Q: What is the target?

A: The RNase III domain of ribonuclease 3 from Mesoplasma florum, a member of a family that cuts double-stranded RNA. The binder is a nanobody.

Q: Here is the target sequence: MHEFFENFGIKINDSKIFSTALTHNSYANETKTKETYQRLEFLGDAVLQMYVSKFLYLNFTNAPEGKLTKTRSDIVRQETLSEIAKMIDLGKIIRLGQGEIKSKGYEKPSILSDVYEAVTAAIYLDQT

And the starting nanobody: EVQLVESGGGLVQAGGSLRLSCVASGIDVDDYLLAWYRQPPGNERDWVATIFYEDTGYADSVKGRFTVSRDNAKNTLYLQMNSLEPEDTATYYCWDIQNNIWGQGTLVTVSS

Here is the predicted structure of the unmutated complex.
């Protein structure tokens, strides 16, 4: 976990919140832990919308607002977020239950997208 | 249907130059956020350059050496690569992030 984020230049201050962001329900059910990524995913959707908006605003000053809005919606969706998550090999650090591992949950677009949003929230909370 | 086709890869000596092309169909290259990525052998895809309208961005490892551009009349995205290093060896892809469409890639090999 720490090594993964350090490779992207992220220094973890609160390792518990990142561990929660990486915990799928299947793992929590098997280990009887209560904390899973779902509440962080809820926050992460909003945080990701804000970060993507900021990124587009600052980096593409010649694009009209309507194009920025469209581009944001295309980026912040399951298909795109799961592709980005695969590019950074996020699936290798997700905590999954044995049944979910058997069904290759670490490659499922829905799980990858959800964890990406949850990690976004963890970064936000840990860095503010 | 959106399609992206890369070409222009090949073998080049260190210090040399190469220009990659990405021909698009189904979109206008002047109206979409497009990027170049590269996948070194045995590694994951890394961002190289982005172009959207008049704005461009580059990875630190390629700044000053690579230039992204486009020709709207040919509906083509270009990557001009100068001062090539062996570390630039990779399969280069263009990506339409908005439609989540990748090209098939073009191999660049930089020999010392």

Where do they meet?

A: On a largely helical surface running from around the target's Phe60 to Met87, with residues numbered sequentially along each chain rather than by an antibody scheme. Every structure and binding outcome here is predicted, not measured.

Q: The first candidate is D55Y. The binder's Asp55, in CDR2, lies against target Phe60 and hydrogen-bonds to the backbone of Thr61 and Asn62, and to the Asn62 side chain. Is binding lost?

A: Yes, predicted binding declines sharply, with no reliable pose. A bulky ring probably cannot replace a small carboxylate tucked against backbone. The starting design remains the reference, the best so far, on which each candidate is built.

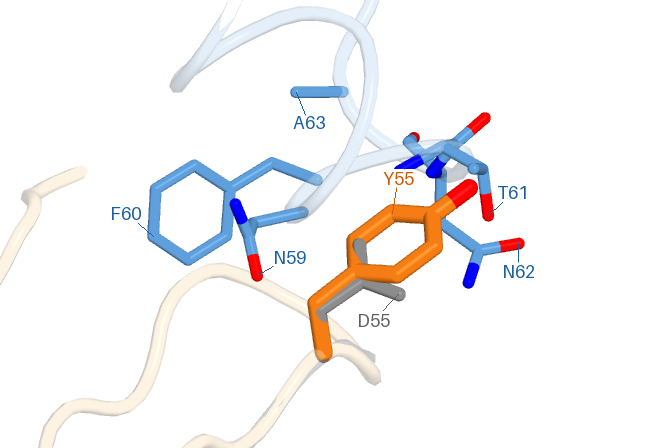
D55Y overlaid on the reference pose near target Phe60, Thr61 and Asn62, with the old side chain gray, the new one orange and target residues blue. In every panel, a dashed line is a polar contact in that particular model; the text goes by what most predictions agree on, which may be fewer bonds.

Q: In the binder, Leu33 touches target Phe60 and Thr71, Phe52 touches Phe60 and Ala63, and Tyr53 covers Asn62, Ala63, Pro64 and Lys67. How should L33N+F52Y+Y53R rank?

A: Far below the reference, and the prediction settles on no pose. Adding polarity to a largely nonpolar patch may be responsible.

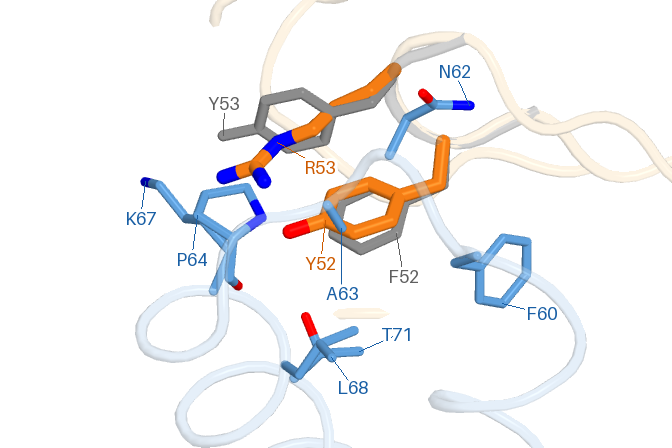
Y53R and F52Y overlaid on the reference pose near target Phe60, Pro64 and Lys67.

Q: Y32D+L33M+G57L changes Leu33 again, plus two binder residues with no steady contact. Tighter or looser?

A: Tighter, as modelled, so this becomes the reference. Met33 keeps target Phe60 and Thr71, Leu57 reaches Phe55, Asn59 and Phe60, and Asp32 makes no steady contact. The binder's Phe52 gains Thr71, while Ile97 loses Ile75 and Gln98 its bond to Asp74. Fuller burial of Phe60 plausibly helps, though no mutation is isolated.

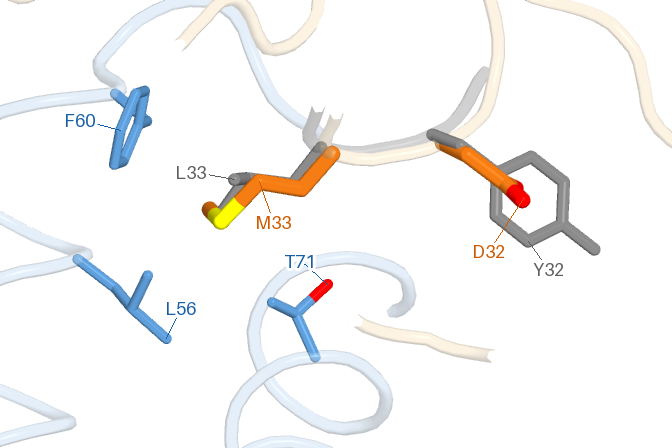
L33M and Y32D, with target Leu56, Phe60 and Thr71.

Q: The binder's Asp31 forms a salt bridge with target Lys67, Thr50 rests on Phe60, and Asn100 grazes Glu79 and Glu83. Which direction does binding move with D31N+T50D+N100S?

A: Steeply downward in the prediction, leaving no dependable pose. A charge pressed against Phe60 is one suspect, the lost salt bridge another.

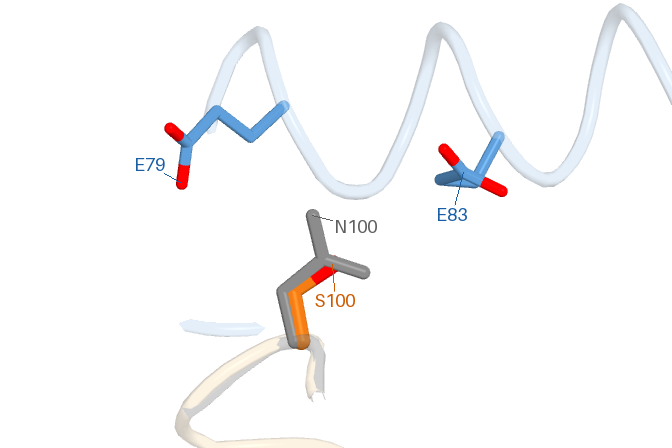
N100S overlaid on the reference pose beside target Glu79 and Glu83.

Q: In CDR3, Gln98 hydrogen-bonds to target Thr71, touches Asp74, and bonds through its backbone to Arg77. Should I worry that Q98G might wreck binding?

A: No, it is predicted to enhance it, and is carried forward. Gly98 keeps the backbone bond, while the binder's Phe52 gains Lys67 and Asn100 bonds to Glu79. Removing the side chain may let the loop settle more comfortably.

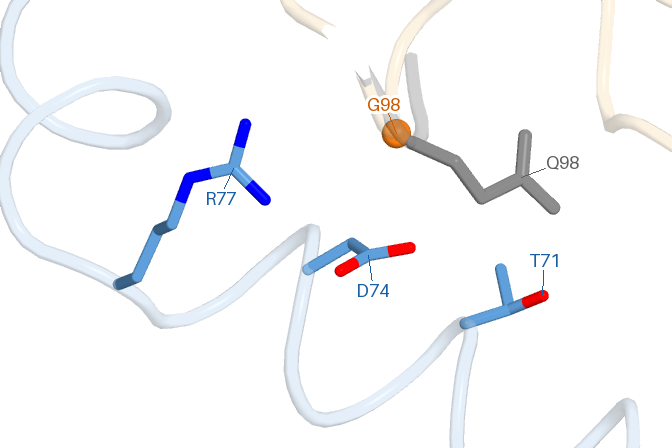
Q98G, with target Thr71, Asp74 and Arg77.

Q: The binder's Asp31 pairs with target Lys67, Tyr53 covers Ala63, Pro64 and Lys67, and Leu57 covers Phe55, Asn59 and Phe60. Would D31Q+Y53F+L57N tighten or loosen the grip?

A: Loosen it greatly, by prediction. Gln31 hydrogen-bonds to Lys67 and Phe53 keeps its contacts, but Asn57 only brushes Asn59 and Phe60. Lost hydrophobic cover is a plausible cause.

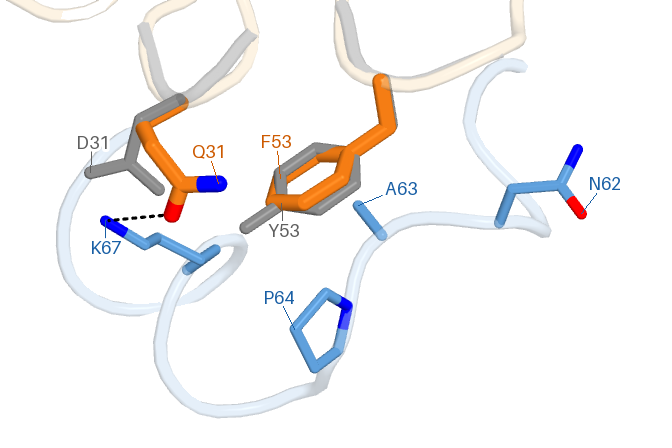
Y53F and D31Q, with target Ala63, Pro64 and Lys67.

Q: The binder's Glu54 touches target Asn62, Asp55 holds the Thr61–Asn62 backbone, and Ile97 skims Ile75, Arg77 and Thr80. Is binding lost with E54D+D55I+I97Q?

A: Yes, predicted binding falls heavily, with no trustworthy pose. Isoleucine's side chain cannot make Asp55's hydrogen bonds, which may be explanation enough.

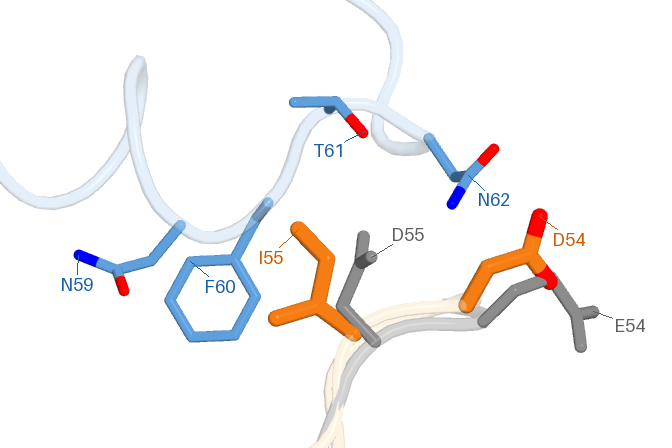
D55I and E54D overlaid on the reference pose near target Phe60, Thr61 and Asn62.

Q: L57Y alone replaces the leucine lying on target Phe55, Asn59 and Phe60. How should it rank?

A: Far below the reference in computed binding. Tyr57 touches only Asn59, and the binder's Thr50 loses Phe60 too. The ring seems to fit poorly where leucine nestles against both phenylalanines.

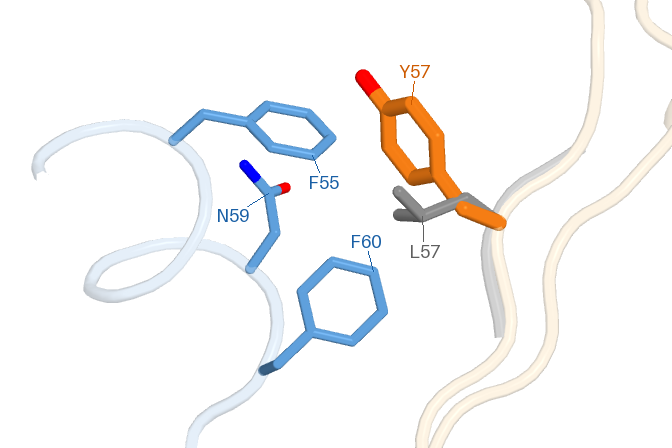
L57Y, with target Phe55, Asn59 and Phe60.

Q: D31S+F52W+Y53K changes the binder's salt bridge to target Lys67, its phenylalanine on Phe60, Ala63, Lys67 and Thr71, and its tyrosine over Pro64. Tighter or looser?

A: Much looser in the model, and no clear pose emerges. Tryptophan may crowd the patch, and the new lysine may repel Lys67.

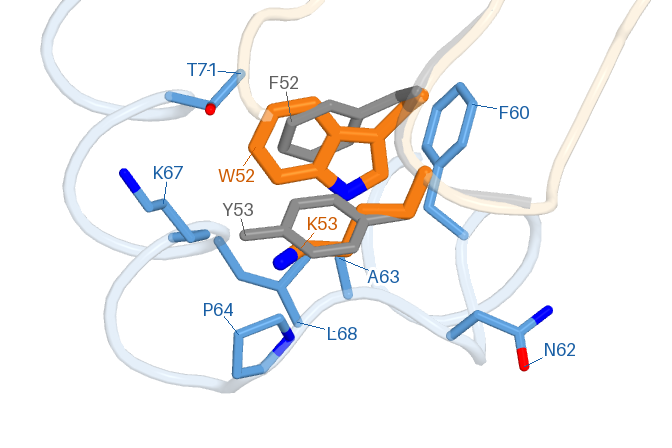
F52W and Y53K overlaid on the reference pose near target Phe60, Pro64 and Lys67.

Q: The binder's Trp95, in CDR3, rests on target Glu83 and Met87. Which way does binding move with W95F?

A: Downward, the prediction says. Phe95 makes no steady contact, and the framework's Tyr37 and Trp102 both lose Met87, while Glu44 moves away from the like-charged Asp89. The larger ring probably holds this edge of the interface together.

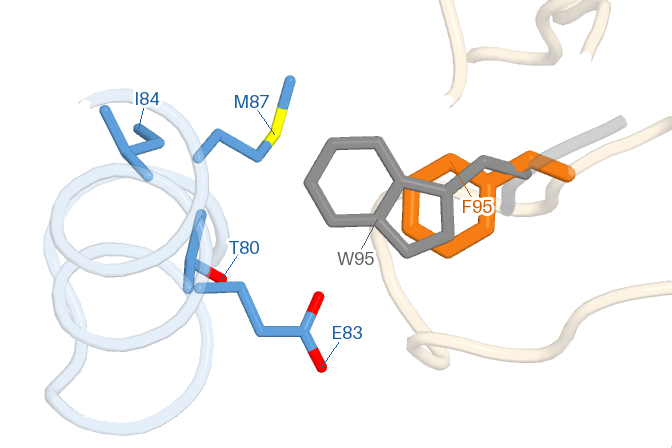
W95F, with target Thr80, Glu83, Ile84 and Met87.

Q: The binder's Asp30, in CDR1, has no steady target contact. Could D30E wreck binding?

A: No, it seems to leave predicted binding alone. Glu30 keeps the charge and likewise finds no partner. The reference stands.

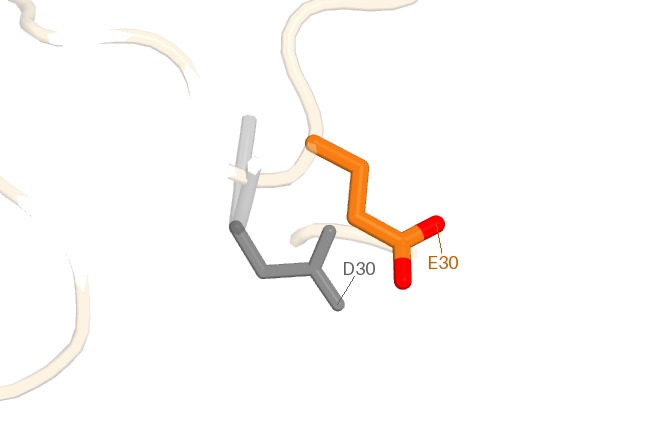
D30E, with no target residue close enough to draw.

Q: The binder's Met33 touches target Phe60 and Thr71, Leu57 covers Phe55, Asn59 and Phe60, and Gly98 bonds to Arg77. Would M33L+L57G+G98Q tighten or loosen the grip?

A: It is expected to loosen it considerably, with no convincing pose. This restores the starting sequence except for Asp32, suggesting that Y32D alone does not account for the earlier gain.

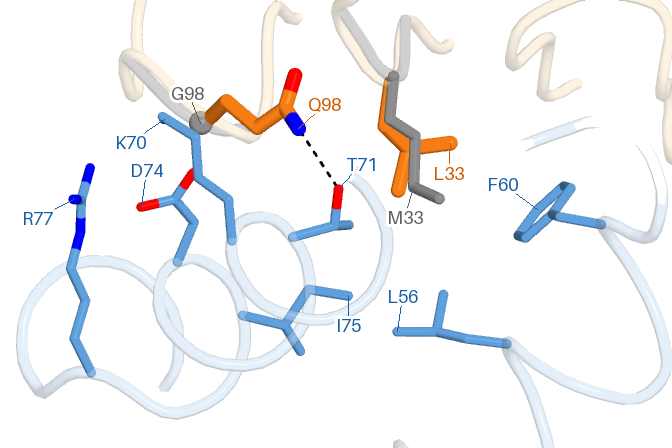
G98Q and M33L, with target Phe60, Thr71, Asp74 and Arg77.

Q: The binder's Phe52 and Tyr53 together cover target Phe60, Ala63, Pro64, Lys67 and Thr71, and Gly98 bonds to Arg77. Is binding lost with F52I+Y53I+G98L?

A: Yes, it drops steeply in the prediction, and the pose is uncertain. All three replacements are hydrophobic, so shape may matter as much as greasiness.

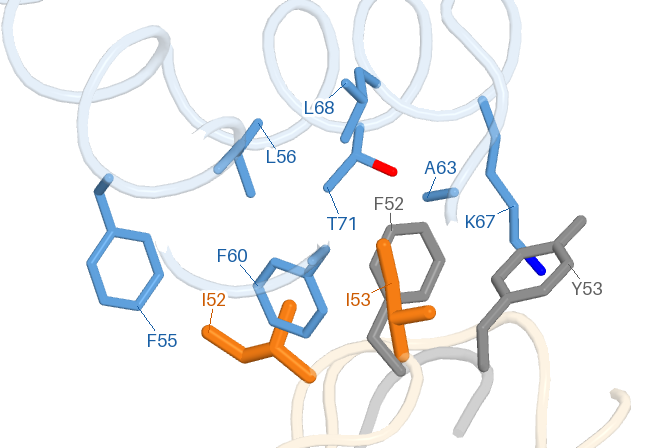
Y53I and F52I, with target Phe60, Ala63, Lys67 and Thr71.

Q: The binder's Tyr53 lies over target Pro64 and its neighbors, Asp55 holds Thr61 and Asn62, and Asn100 bonds to Glu79. Where should Y53R+D55N+N100L rank?

A: Far below the reference, and the predicted pose shifts. Arg53 has no steady contact, Leu57 leaves Phe60, Asn55 makes a backbone bond with the target's Gln98, and Leu100 meets its Met1, Ile93 and Arg95. CDR2 has apparently lost its anchorage.

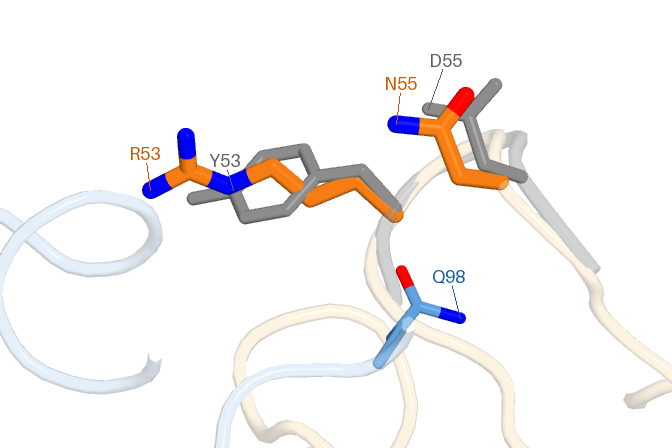
D55N and Y53R near target Gln98, with the old binder overlaid on the new pose.

Q: D31E lengthens the binder side chain that pairs with target Lys67. Tighter or looser?

A: Neither, really, in the model. Glu31 keeps the salt bridge, presumably because lysine is flexible enough to meet either length. The reference is unchanged.

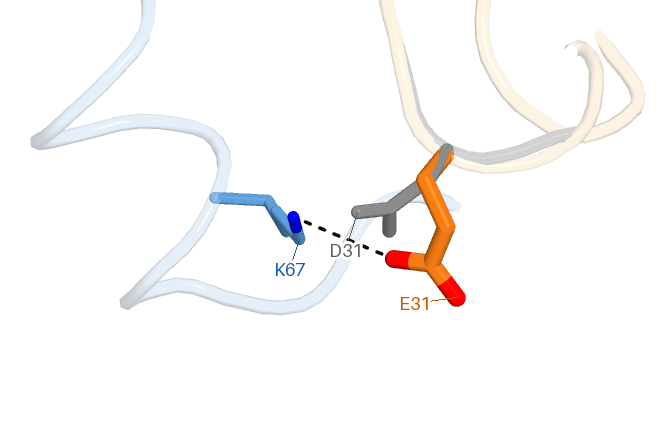
D31E, with target Lys67.

Q: D31Q+Y53R+D55E alters the binder's contacts with target Lys67, Pro64 and the Thr61–Asn62 backbone. Which direction does binding move?

A: Sharply downward, as computed, without a credible pose. Arginine sits poorly beside Lys67 on charge grounds, and glutamate may overreach the backbone, but their effects cannot be separated.

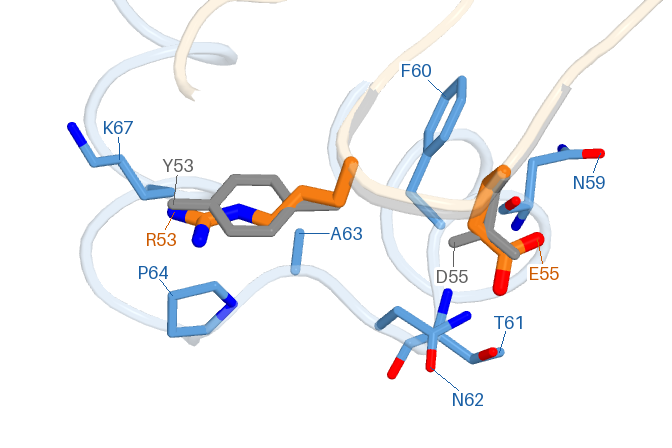
D55E and Y53R overlaid on the reference pose near target Thr61, Asn62, Pro64 and Lys67.

Q: The binder's Asp31 pairs with target Lys67, Phe52 touches Phe60, Ala63, Lys67 and Thr71, and Ile97 skims Ile75, Arg77 and Thr80. Should I worry about D31Q+F52L+I97Y?

A: No, predicted binding improves, making this the reference. Leu52 keeps Phe60 and Thr71, while Tyr97 lies on Thr80 and forms a backbone bond with Arg77. Gln31 and Asp30 make backbone bonds with Lys67, and Asp32 gains a salt bridge to Lys70, though near the like-charged Asp74. The binder's Glu54 loses Asn62, and Asn100 its bond to Glu79. The new CDR1 and CDR3 contacts may outweigh those losses, but the credit cannot be divided.

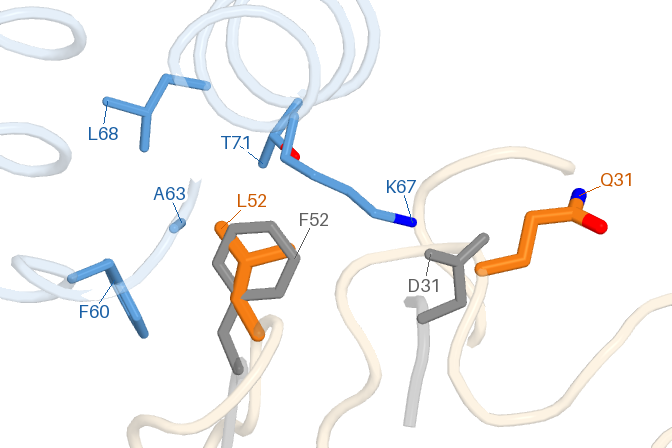
F52L and D31Q, with target Phe60, Lys67 and Thr71.

Q: The binder's Tyr53 covers target Asn62, Ala63, Pro64 and Lys67, Asp55 holds Thr61 and Asn62, and Asn100 touches Glu79. Would Y53F+D55N+N100G tighten or loosen the grip?

A: Loosen it markedly, according to the prediction. Phe53 loses Lys67, Asn55 keeps the backbone bonds but not the one to Asn62's side chain, and Gly100 makes only glancing contact. Gln31 and Tyr97 gain contacts, but Asp30, Thr50 and Trp95 each lose one. Several small losses may add up.

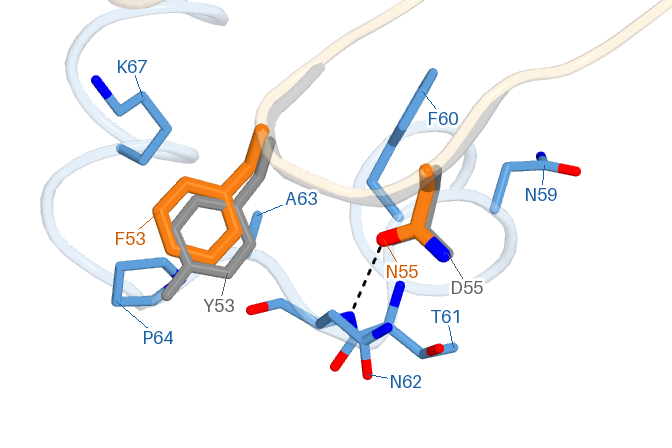
D55N and Y53F, with target Thr61, Asn62, Pro64 and Lys67.

Q: Y53L+D55Q+G98H changes the same two CDR2 residues, plus the glycine bonded to target Arg77. Is binding lost?

A: Yes, predicted binding declines. Gln55 keeps the backbone bonds and adds one to Thr61, and His98 retains Arg77, touches Thr71 and bonds to Asp74. However, Leu53 touches only Ala63, Asp30 loses Lys67, and Asp32 loses its salt bridge. The added contacts apparently do not compensate.

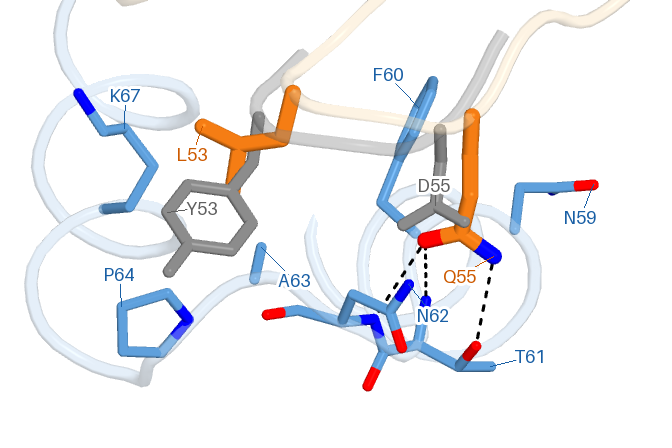
D55Q and Y53L, with target Thr61, Asn62, Ala63 and Pro64.

Q: Which design is best overall?

A: The one carrying D31Q+Y32D+L33M+F52L+G57L+I97Y+Q98G. It has a confidently modelled interface and is predicted to bind far better than the start.

Its sequence is: EVQLVESGGGLVQAGGSLRLSCVASGIDVDQDMLAWYRQPPGNERDWVATILYEDTLYADSVKGRFTVSRDNAKNTLYLQMNSLEPEDTATYYCWDYGNNIWGQGTLVTVSS

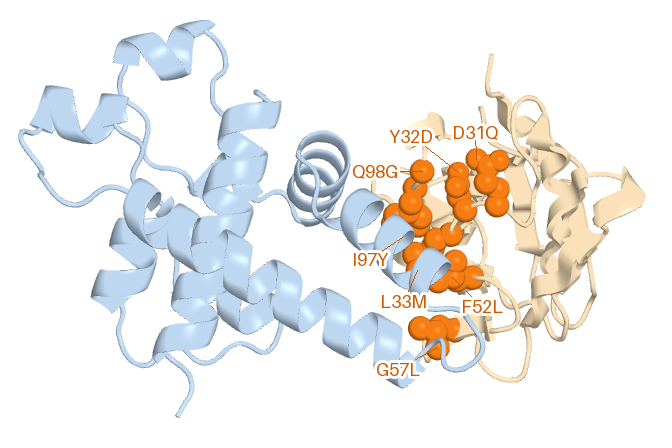
The final complex, with the target pale blue, the binder pale orange and side chains that differ from the start as orange spheres.

Q: What does this target want from a binder?

A: The predictions favor well-fitted, mostly nonpolar cover around target Phe60, from the binder's Met33, Thr50, Leu52 and Leu57. Beside it, they favor Asp55 against the Thr61–Asn62 backbone and Tyr53 over Pro64. Every candidate changing either fares worse, although Tyr53 is never changed alone.

In CDR3, they favor Tyr97 and a minimal Gly98, both making backbone bonds with target Arg77, and the large Trp95 on Met87, supported by Tyr37 and Trp102. CDR1 supplies polar partners for Lys67 and Lys70, with some latitude at binder positions 30 and 31.

They argue against tyrosine at 55 or 57 and phenylalanine at 95. Less certainly, since these come in combinations, they disfavor polar replacements facing Phe60 and a positive charge at binder position 53, next to the target's Lys67.